A protein surface that mixes hydrocarbon with carboxylate groups poses an awkward chemical problem: a partner must shield the nonpolar side chains from water while leaving the charges solvated or paired. One such surface belonged to a MucR family transcriptional regulator from Desulfovibrio, and a 94-residue minibinder was modelled against it. All structures and outcomes below were computed from models of the interface, and none was measured.

Target sequence: MDDYLKEALEIARAQAGVRVMTEDQIATFIQKLAQSIRSVAEGEVSFDGDSAELVEEARKSIKEKSVTCLECGKTFKILTKRHLAGHGLDMASYKEKWGLKKDVPLVCKSLQRERRRKMKDMRLWEKRRKAK

Starting binder: QSSERARRARESSGSVSLSELLEFLREFPFDTFRRAAVVFLRALLRAFRRGKISRFKARRFHRQLFGALSDHASSPRERRRAERLRREFRRYLF

Computed backbone of the complex, before any changes:
Amino acid sequence: MDDYLKEALEIARAQAGVRVMTEDQIATFIQKLAQSIRSVAEGEVSFDGDSAELVEEARKSIKEKSVTCLECGKTFKILTKRHLAGHGLDMASYKEKWGLKKDVPLVCKSLQRERRRKMKDMRLWEKRRKAK
Amino acid sequence: QSSERARRARESSGSVSLSELLEFLREFPFDTFRRAAVVFLRALLRAFRRGKISRFKARRFHRQLFGALSDHASSPRERRRAERLRREFRRYLF
Repeated sequence: MDDYLKEALEIARAQAGVRVMTEDQIATFIQKLAQSIRSVAEGEVSFDGDSAELVEEARKSIKEKSVTCLECGKTFKILTKRHLAGHGLDMASYKEKWGLKKDVPLVCKSLQRERRRKMKDMRLWEKRRKAK
Repeated sequence: QSSERARRARESSGSVSLSELLEFLREFPFDTFRRAAVVFLRALLRAFRRGKISRFKARRFHRQLFGALSDHASSPRERRRAERLRREFRRYLF
């Protein structure tokens, strides 16, 4: 017997003690439960919900000193393509899945600022070189 | 090929809407709902440990499931049992 079917039968047995059900109702009830349990165990869950809440949680995953992978919860300074490949994702598909904009770097905020400073300093150096 | 496998999994098992699942579970008496919650949370942890669902989505599932279970409780005893179960599973996701 399917393990999910066994678990559905346990729930159905408890429910049958509360109300009378026909054989067809019991069979449908068990199949629906088993399917739902299997879907959850495979991570196939959809949420009705505020997309802003999902986006906010994804945004919070990029912190001052770390980036949390929303797939596994591990933290990094830079969330790498190699790590995401272990989840079957690339940078683009990860961002799309979690509602992050395509141009958002998967890098902690302190490192993002350092990179921006280096780019600003390089532009200033280029301007001074050209002026000479 | 990975997108074909994902498509086949959806076709064979189908995605489950959490809100529809909770609406279905609300038809049960509290004790049955609580038993079902244990079953679904164990399934959720299996998915999470296998990398099939994100920590964020697992936390949402946990929050919404226990919100519904707590709302279904009709006595202080039932609310305490819901809270105890919520705490038991919380540490694996948070």

Mutations refer to the binder, and each mutant was compared with the parent sequence, the best design up to that point.

The first mutant was p.Ser17Arg + p.Arg35Met + p.Arg55Leu. Ser17 and Arg35 had only grazed the target, while Arg55 hydrogen-bonded to the backbone of target Cys72. The predicted effect was favorable, and this became the parent sequence. Arg17 formed a salt bridge with target Asp48, Met35 covered target Ile11 and Ala14, and Leu55 lay against target Leu70 and Gly73, making backbone hydrogen bonds to Leu70 and Glu71. Charge pairing and nonpolar burial could both have contributed.

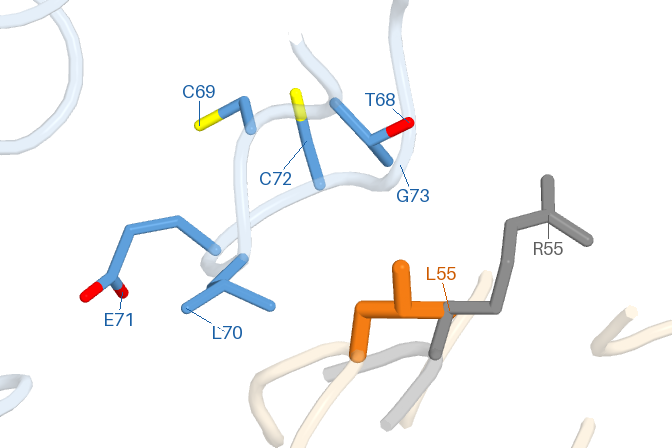
The p.Arg55Leu site beside target Leu70 to Gly73, with the old side chain gray, the new one orange and target residues blue. Throughout, dashed lines are the polar contacts of just the one model drawn; the text goes by what most predictions agree on, which may be fewer bonds.

In p.Lys52Arg + p.Glu83Arg, the original loop lysine had paired with target Glu42, and Glu83 had no lasting contact. The model described an unchanged binder, and the parent sequence stayed. Arg52 kept the salt bridge, as expected of a like-charged replacement, although binder Arg50 lost its own to Glu42. Arg83 remained off the interface.

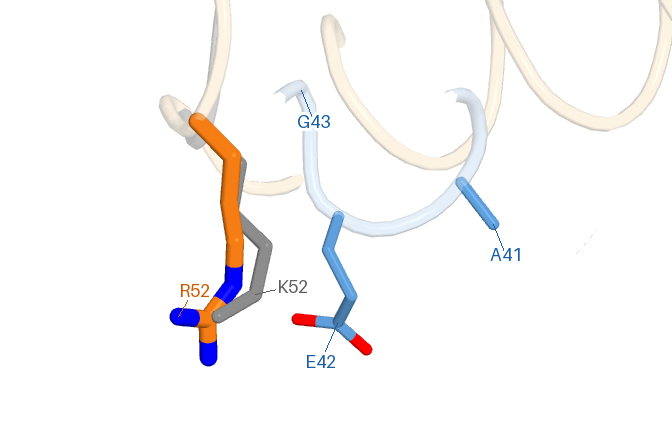
The p.Lys52Arg site with target Ala41, Glu42 and Gly43.

Next came p.Ala43Trp + p.Ser54His + p.Leu55Gln. Ala43 had touched target Val40 and Ala41, Ser54 target Glu71 and Trp98, and Leu55 the target segment around Leu70. The variant was predicted to keep the parent's affinity and was set aside. Trp43 reached target Asp3, Tyr4 and Ile37, but His54 made only glancing contact and Gln55 disengaged. Gains and losses may have cancelled.

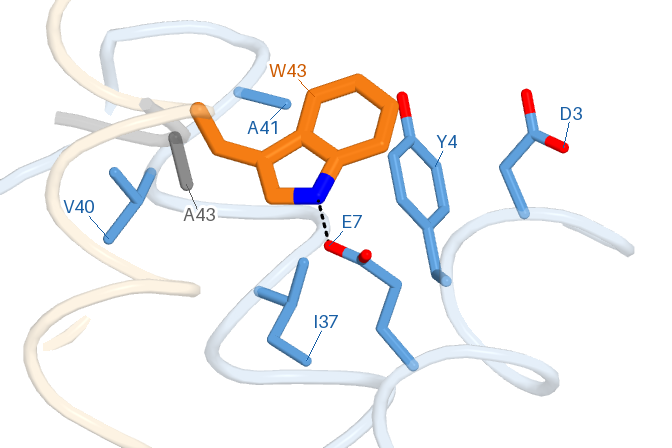
The p.Ala43Trp site with target Asp3, Tyr4, Ile37 and Ala41.

The mutant p.Ser19Arg + p.Pro29Phe + p.Arg59Leu replaced a hydrogen bond to target Asp48, a contact with target Val18 and a salt bridge to target Glu57, respectively. Its modelled binding was probably indistinguishable from the parent's, so it went no further. Binder Arg19 paired with Asp48, and binder Phe29 met target Val18 and Arg19, perhaps offsetting the bridge that Leu59 could not make.

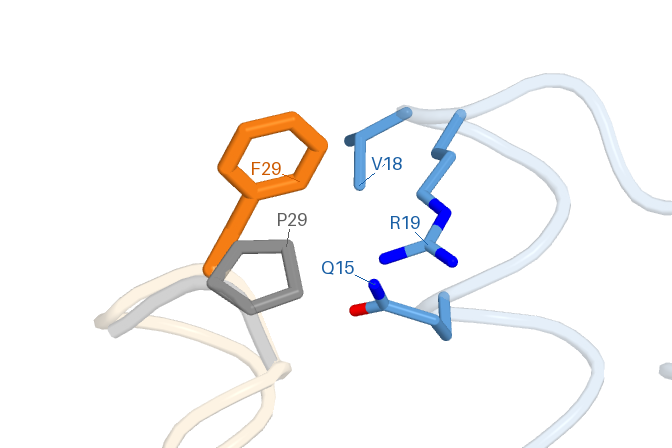
The p.Pro29Phe site with target Gln15, Val18 and Arg19, the old binder superposed on the new pose.

Before p.Leu21Lys + p.Phe40Leu + p.Arg50Val, Leu21 had brushed target Ser36, Phe40 had spanned target Leu33, Ser36, Ile37 and Val40, and Arg50 had paired with target Glu42. The substitutions were neutral for predicted affinity and were not kept. The smaller Leu40 reached only Ser36 and Ile37, and Val50 let go. New hydrogen bonds, from Lys21 to target Ser39 and binder Thr32 to target Gln15, may have compensated.

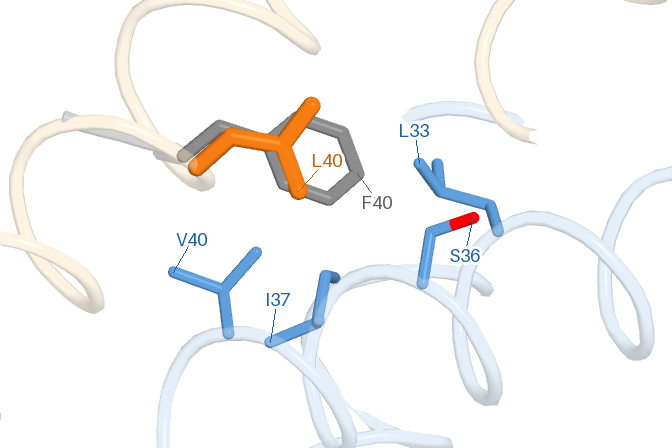
The p.Phe40Leu site with target Leu33, Ser36, Ile37 and Val40.

The pair p.Phe28Tyr + p.Arg60Ala altered a ring lying against target Ile11, Gln15 and Phe29, and an arginine engaging target Phe47, Asp48 and Glu53. The computed hold was neither tighter nor looser, leaving the parent sequence in place. Tyr28 lost Ile11, and Ala60 kept only Phe47. The arginine's polar bonds were apparently worth little, perhaps because water could replace them.

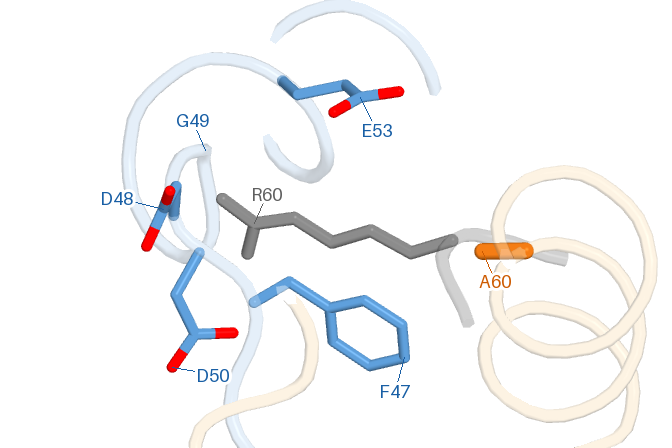
The p.Arg60Ala site with target Phe47, Asp48 and Glu53.

In p.Ala47Ile + p.Arg50Gln + p.Arg60Tyr, Ala47 had rested against target Ala41, while the arginines had paired with target Glu42 and Glu53. The prediction was unfavorable, and the mutant was dropped. Ile47 added target Gly43 and Tyr60 met target Phe47 and Leu54, but both salt bridges vanished, as did bonds from binder Arg17 and Ser19 to target Asp48. Since each arginine had been replaced before without penalty, added bulk at 47 or 60 may have shifted the binder.

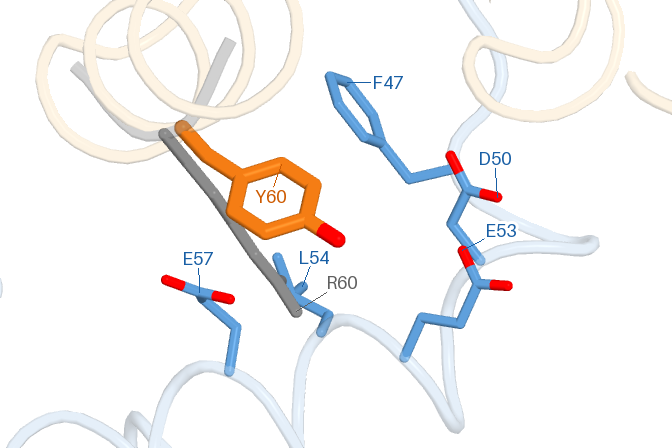
The p.Arg60Tyr site with target Phe47, Glu53 and Leu54, the old binder superposed on the new pose.

The mutant p.Ala43Leu + p.Arg50Ile + p.Lys52Ala changed the alanine beside target Val40 and Ala41 and both partners of target Glu42. It made for an unchanged binder in the model and was not retained. Leu43 touched target Ile37 and Ala41, while Glu42 lost both salt bridges, suggesting that they were dispensable, at least alongside Leu43.

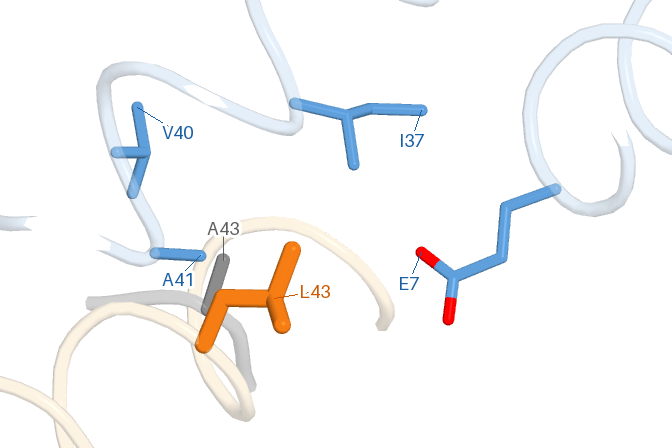
The p.Ala43Leu site with target Ile37, Val40 and Ala41.

In p.Val16Ile + p.Lys52Tyr, the valine had touched target Ser39 and Val45 and made backbone hydrogen bonds to target Glu44 and Ser46; the lysine had paired with target Glu42. Affinity was expected to stay level, and the parent sequence stood. Ile16, similarly branched, preserved the valine's contacts and added target Ser36. Tyr52 leaned on Glu42, again suggesting that charge was optional there.

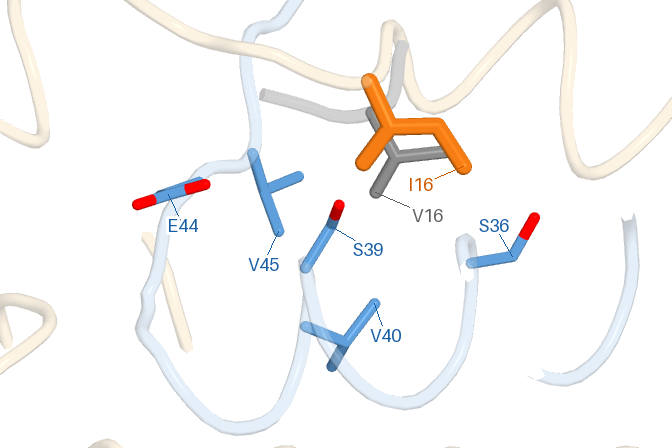
The p.Val16Ile site with target Ser36, Ser39, Glu44 and Val45.

The same valine changed in p.Val16Phe + p.Leu18Ser + p.Ala47Ile, together with the leucine against target Phe47 and the alanine against target Ala41. Binding was predicted to be far looser, and the mutant was discarded. Phe16 lost the backbone bond to target Glu44, and binder Leu44 left target Val40. Ser18 still touched Phe47 but offered little hydrocarbon. Crowding at 16 or 47 and poorer burial at 18 were all plausible causes.

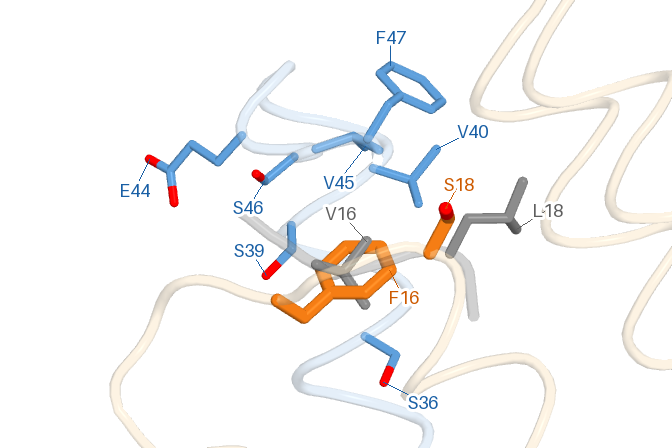
The p.Val16Phe and p.Leu18Ser sites with target Ser39 and Glu44 to Phe47.

Two rings were exchanged in p.Phe28Leu + p.Phe56Leu. Phe28 had contacted target Ile11, Gln15 and Phe29, and Phe56 target Glu53, Leu54, Glu57 and Trp98. The substitutions enhanced predicted affinity, giving a new parent sequence. Leu28 gave up Ile11, whereas Leu56 traded Glu53 for side-chain contact with target Ala58 and Leu70. Leucine probably fitted this largely nonpolar pocket better than a flat ring, although neither mutation was tested alone.

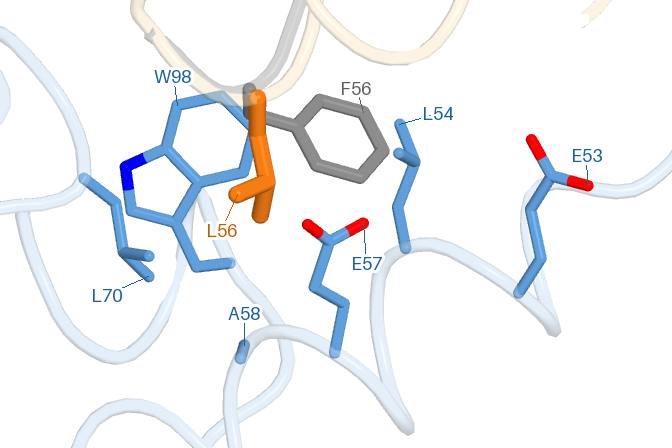
The p.Phe56Leu site with target Leu54, Ala58, Leu70 and Trp98.

In p.Arg46Lys + p.Phe48Trp + p.Leu56Gln, Arg46 had paired with target Glu7, Phe48 had touched target Cys72, and Leu56 had occupied the pocket. The modelled hold became looser, and the mutant was abandoned. Lys46 bonded to target Tyr4 instead, Trp48 disengaged, and Gln56 lost target Ala58 and Leu70. A polar amide probably suited the pocket poorly.

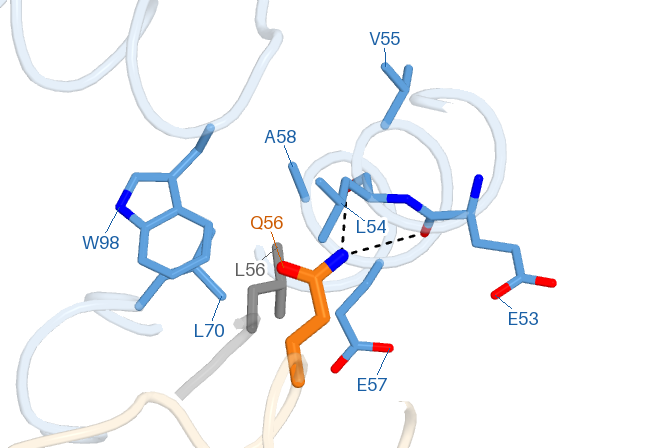
The p.Leu56Gln site with target Leu54, Ala58, Leu70 and Trp98.

The pair p.Leu28Asn + p.Thr32Tyr replaced a leucine against target Gln15 and Phe29 and a threonine skimming target Ile11, Ala14 and Gln15. No effect was predicted, and the parent sequence remained. Asn28 hydrogen-bonded to Gln15 and Tyr32 lay against it, so this edge seemed to accept polar groups.

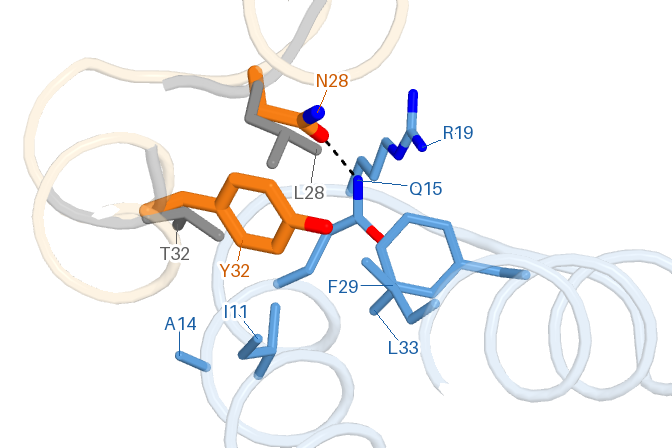
The p.Leu28Asn and p.Thr32Tyr sites with target Ile11, Gln15 and Phe29.

Before p.Arg59Glu + p.Phe61Ile + p.Gln64Val, Arg59 had paired with target Glu57, Phe61 had covered target Val40, Val45 and Phe47, and Gln64 had grazed that phenylalanine. The result was a much worse binder in the model, and it was rejected. Ile61 fell short of Val40, while Glu59 and Val64 made no lasting contact. Because leucine had been tolerated at 59, charge repulsion or the missing ring seemed likelier causes than the lost bridge alone.

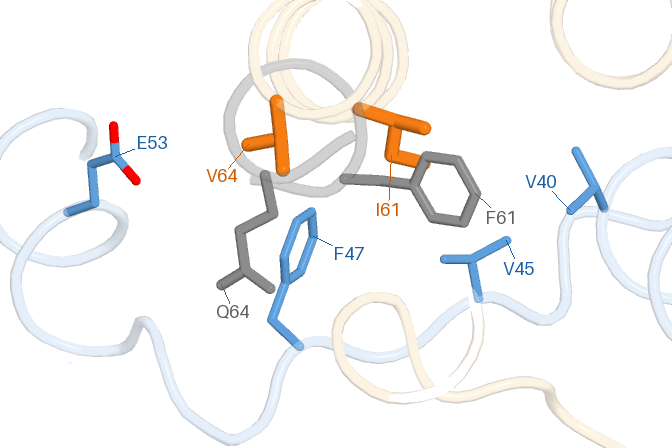
The p.Phe61Ile and p.Gln64Val sites with target Val40, Val45, Phe47 and Glu53.

In p.Ser13Glu + p.Leu18Met + p.Lys57Glu, Ser13 had brushed target Glu44, Leu18 and Lys57 had touched target Phe47, and Leu18 had also bonded to the backbone of target Ser46. The variant was predicted to gain affinity and became the parent sequence. Binder Met18 and Glu57 preserved their predecessors' contacts, Glu13 made none, and binder Ser19 added a backbone hydrogen bond to target Asp48. Flexible methionine may have helped the chains settle together, but the contacts explained little.

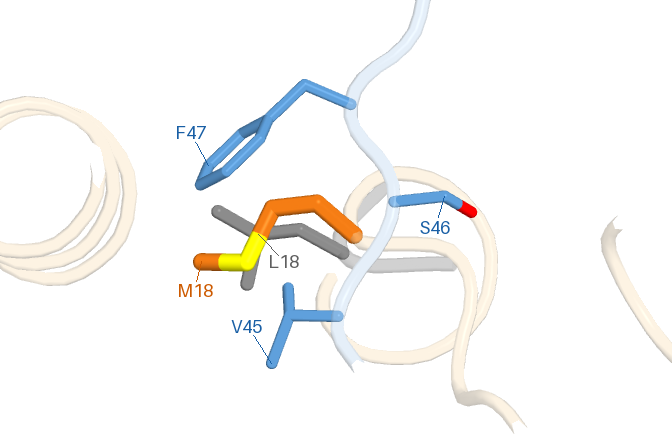
The p.Leu18Met site with target Val45, Ser46 and Phe47.

The mutant p.Leu21Phe + p.Ala36Gly + p.Arg59Gln changed residues that had, respectively, grazed target Ser36, rested on target Ile11 and paired with target Glu57. Its computed binding was far looser, so it was not kept. Phe21 gained nothing, Gly36 scarcely reached Ile11, Gln59 disengaged, and binder Val16 slipped off target Ser39 and Val45. Glycine may have weakened its helix, or the new ring may have displaced the neighboring loop.

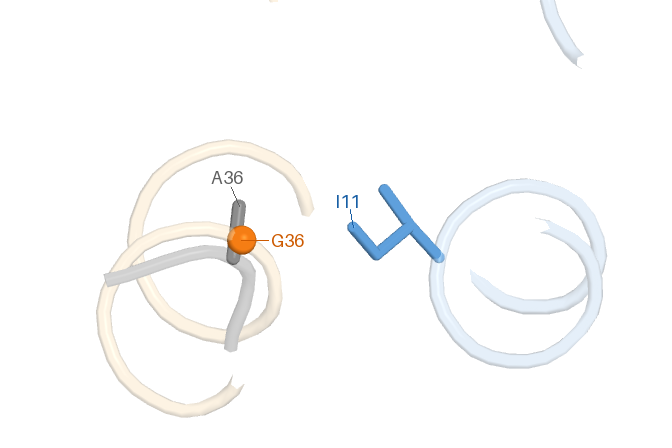
The p.Ala36Gly site with target Ile11.

In p.Ser3Thr + p.Phe24Leu + p.Pro29Ser, Ser3 had been off the interface, Phe24 against target Phe29, Lys32 and Leu33, and Pro29 against target Val18. The substitutions were neutral for predicted affinity, and the parent sequence stayed. Thr3 remained unengaged, and Ser29 exchanged Val18 for a hydrogen bond to target Gln15. Leu24 kept the ring's partners, suggesting that aliphatic carbon sufficed.

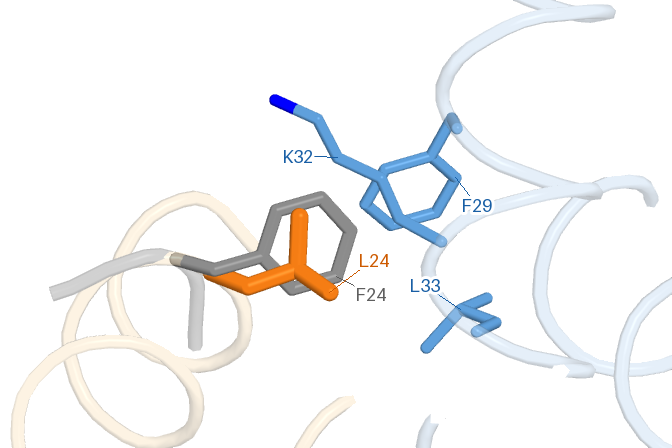
The p.Phe24Leu site with target Phe29, Lys32 and Leu33.

Before p.Gly14Ser + p.Ser15Asn + p.Leu56Trp, Gly14 had skimmed target Ser39 and Glu44, Ser15 had touched Glu44, and Leu56 had sat in the pocket by target Trp98. The predicted hold was much looser, and the mutant was dropped. Ser14 disengaged, Asn15 added target Val45, and Trp56 lost side-chain contact with target Ala58 and Leu70. The indole was probably too large, though replacing glycine could also have strained the loop.

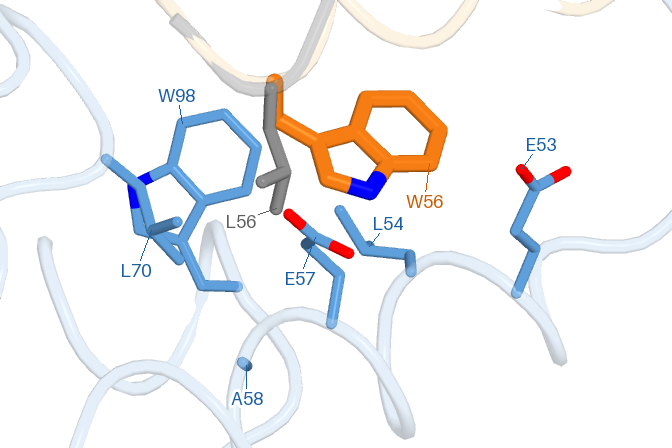
The p.Leu56Trp site with target Leu54, Ala58, Leu70 and Trp98.

In p.Arg17Leu + p.Ala47Lys + p.Leu56Val, the original residues had paired with target Asp48, touched target Ala41 and filled the pocket. The prediction was unfavorable, and the parent sequence stood. Leu17 lay along target Ser46 to Asp48 without a salt bridge, Lys47 bonded to backbone at target Val40, Ala41 and Gly43, and Val56 missed target Glu57 and Ala58. Valine may have been too short, although the lost bridge or bulk at 47 could also have mattered.

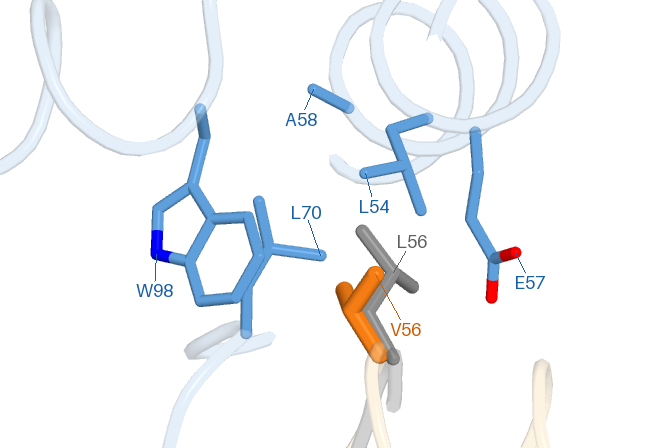
The p.Leu56Val site with target Leu54, Glu57, Ala58, Leu70 and Trp98.

The best design therefore carried p.Ser13Glu + p.Ser17Arg + p.Leu18Met + p.Phe28Leu + p.Arg35Met + p.Arg55Leu + p.Phe56Leu + p.Lys57Glu. It was predicted to bind far better than the starting binder, with a confidently modelled interface.

Final binder: QSSERARRARESEGSVRMSELLEFLRELPFDTFRMAAVVFLRALLRAFRRGKISLLEARRFHRQLFGALSDHASSPRERRRAERLRREFRRYLF

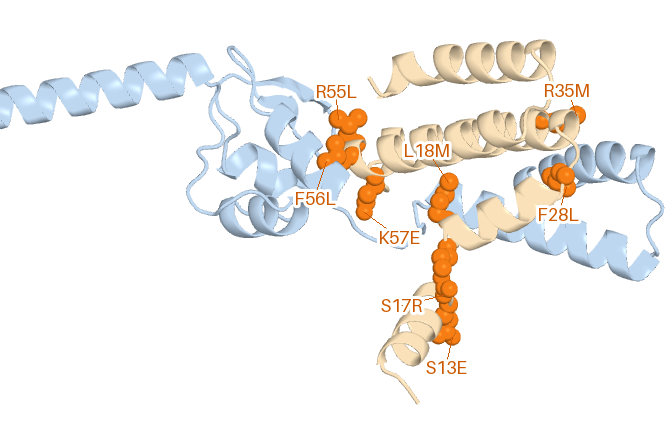
The final complex, with the target pale blue, the binder pale orange and side chains differing from the start as orange spheres.

The predictions favored well-fitted nonpolar side chains supported by backbone hydrogen bonds, though combined mutations left each preference an inference. Binder position 56 did best with leucine in the pocket formed by target Leu54, Ala58, Leu70 and Trp98; mutants with larger, shorter or polar residues there fared worse. Along target Glu44 to Asp48, the models favored valine or isoleucine at binder 16, arginine at 17 and a long nonpolar residue such as methionine at 18, with Phe61 covering target Val40, Val45 and Phe47. Binder Met35 and Ala36 covered target Ile11, while Leu55 lay against target Leu70.

Binder positions 24 and 40 accepted phenylalanine or leucine, and 28, 29, 43, 50 and 52 tolerated varied chemistry. The salt bridges to target Glu42 appeared optional. The predictions argued against enlarging binder Ala47, placing a ring at 16 or 21, putting glycine at 36, or setting a carboxylate at 59, opposite target Glu57.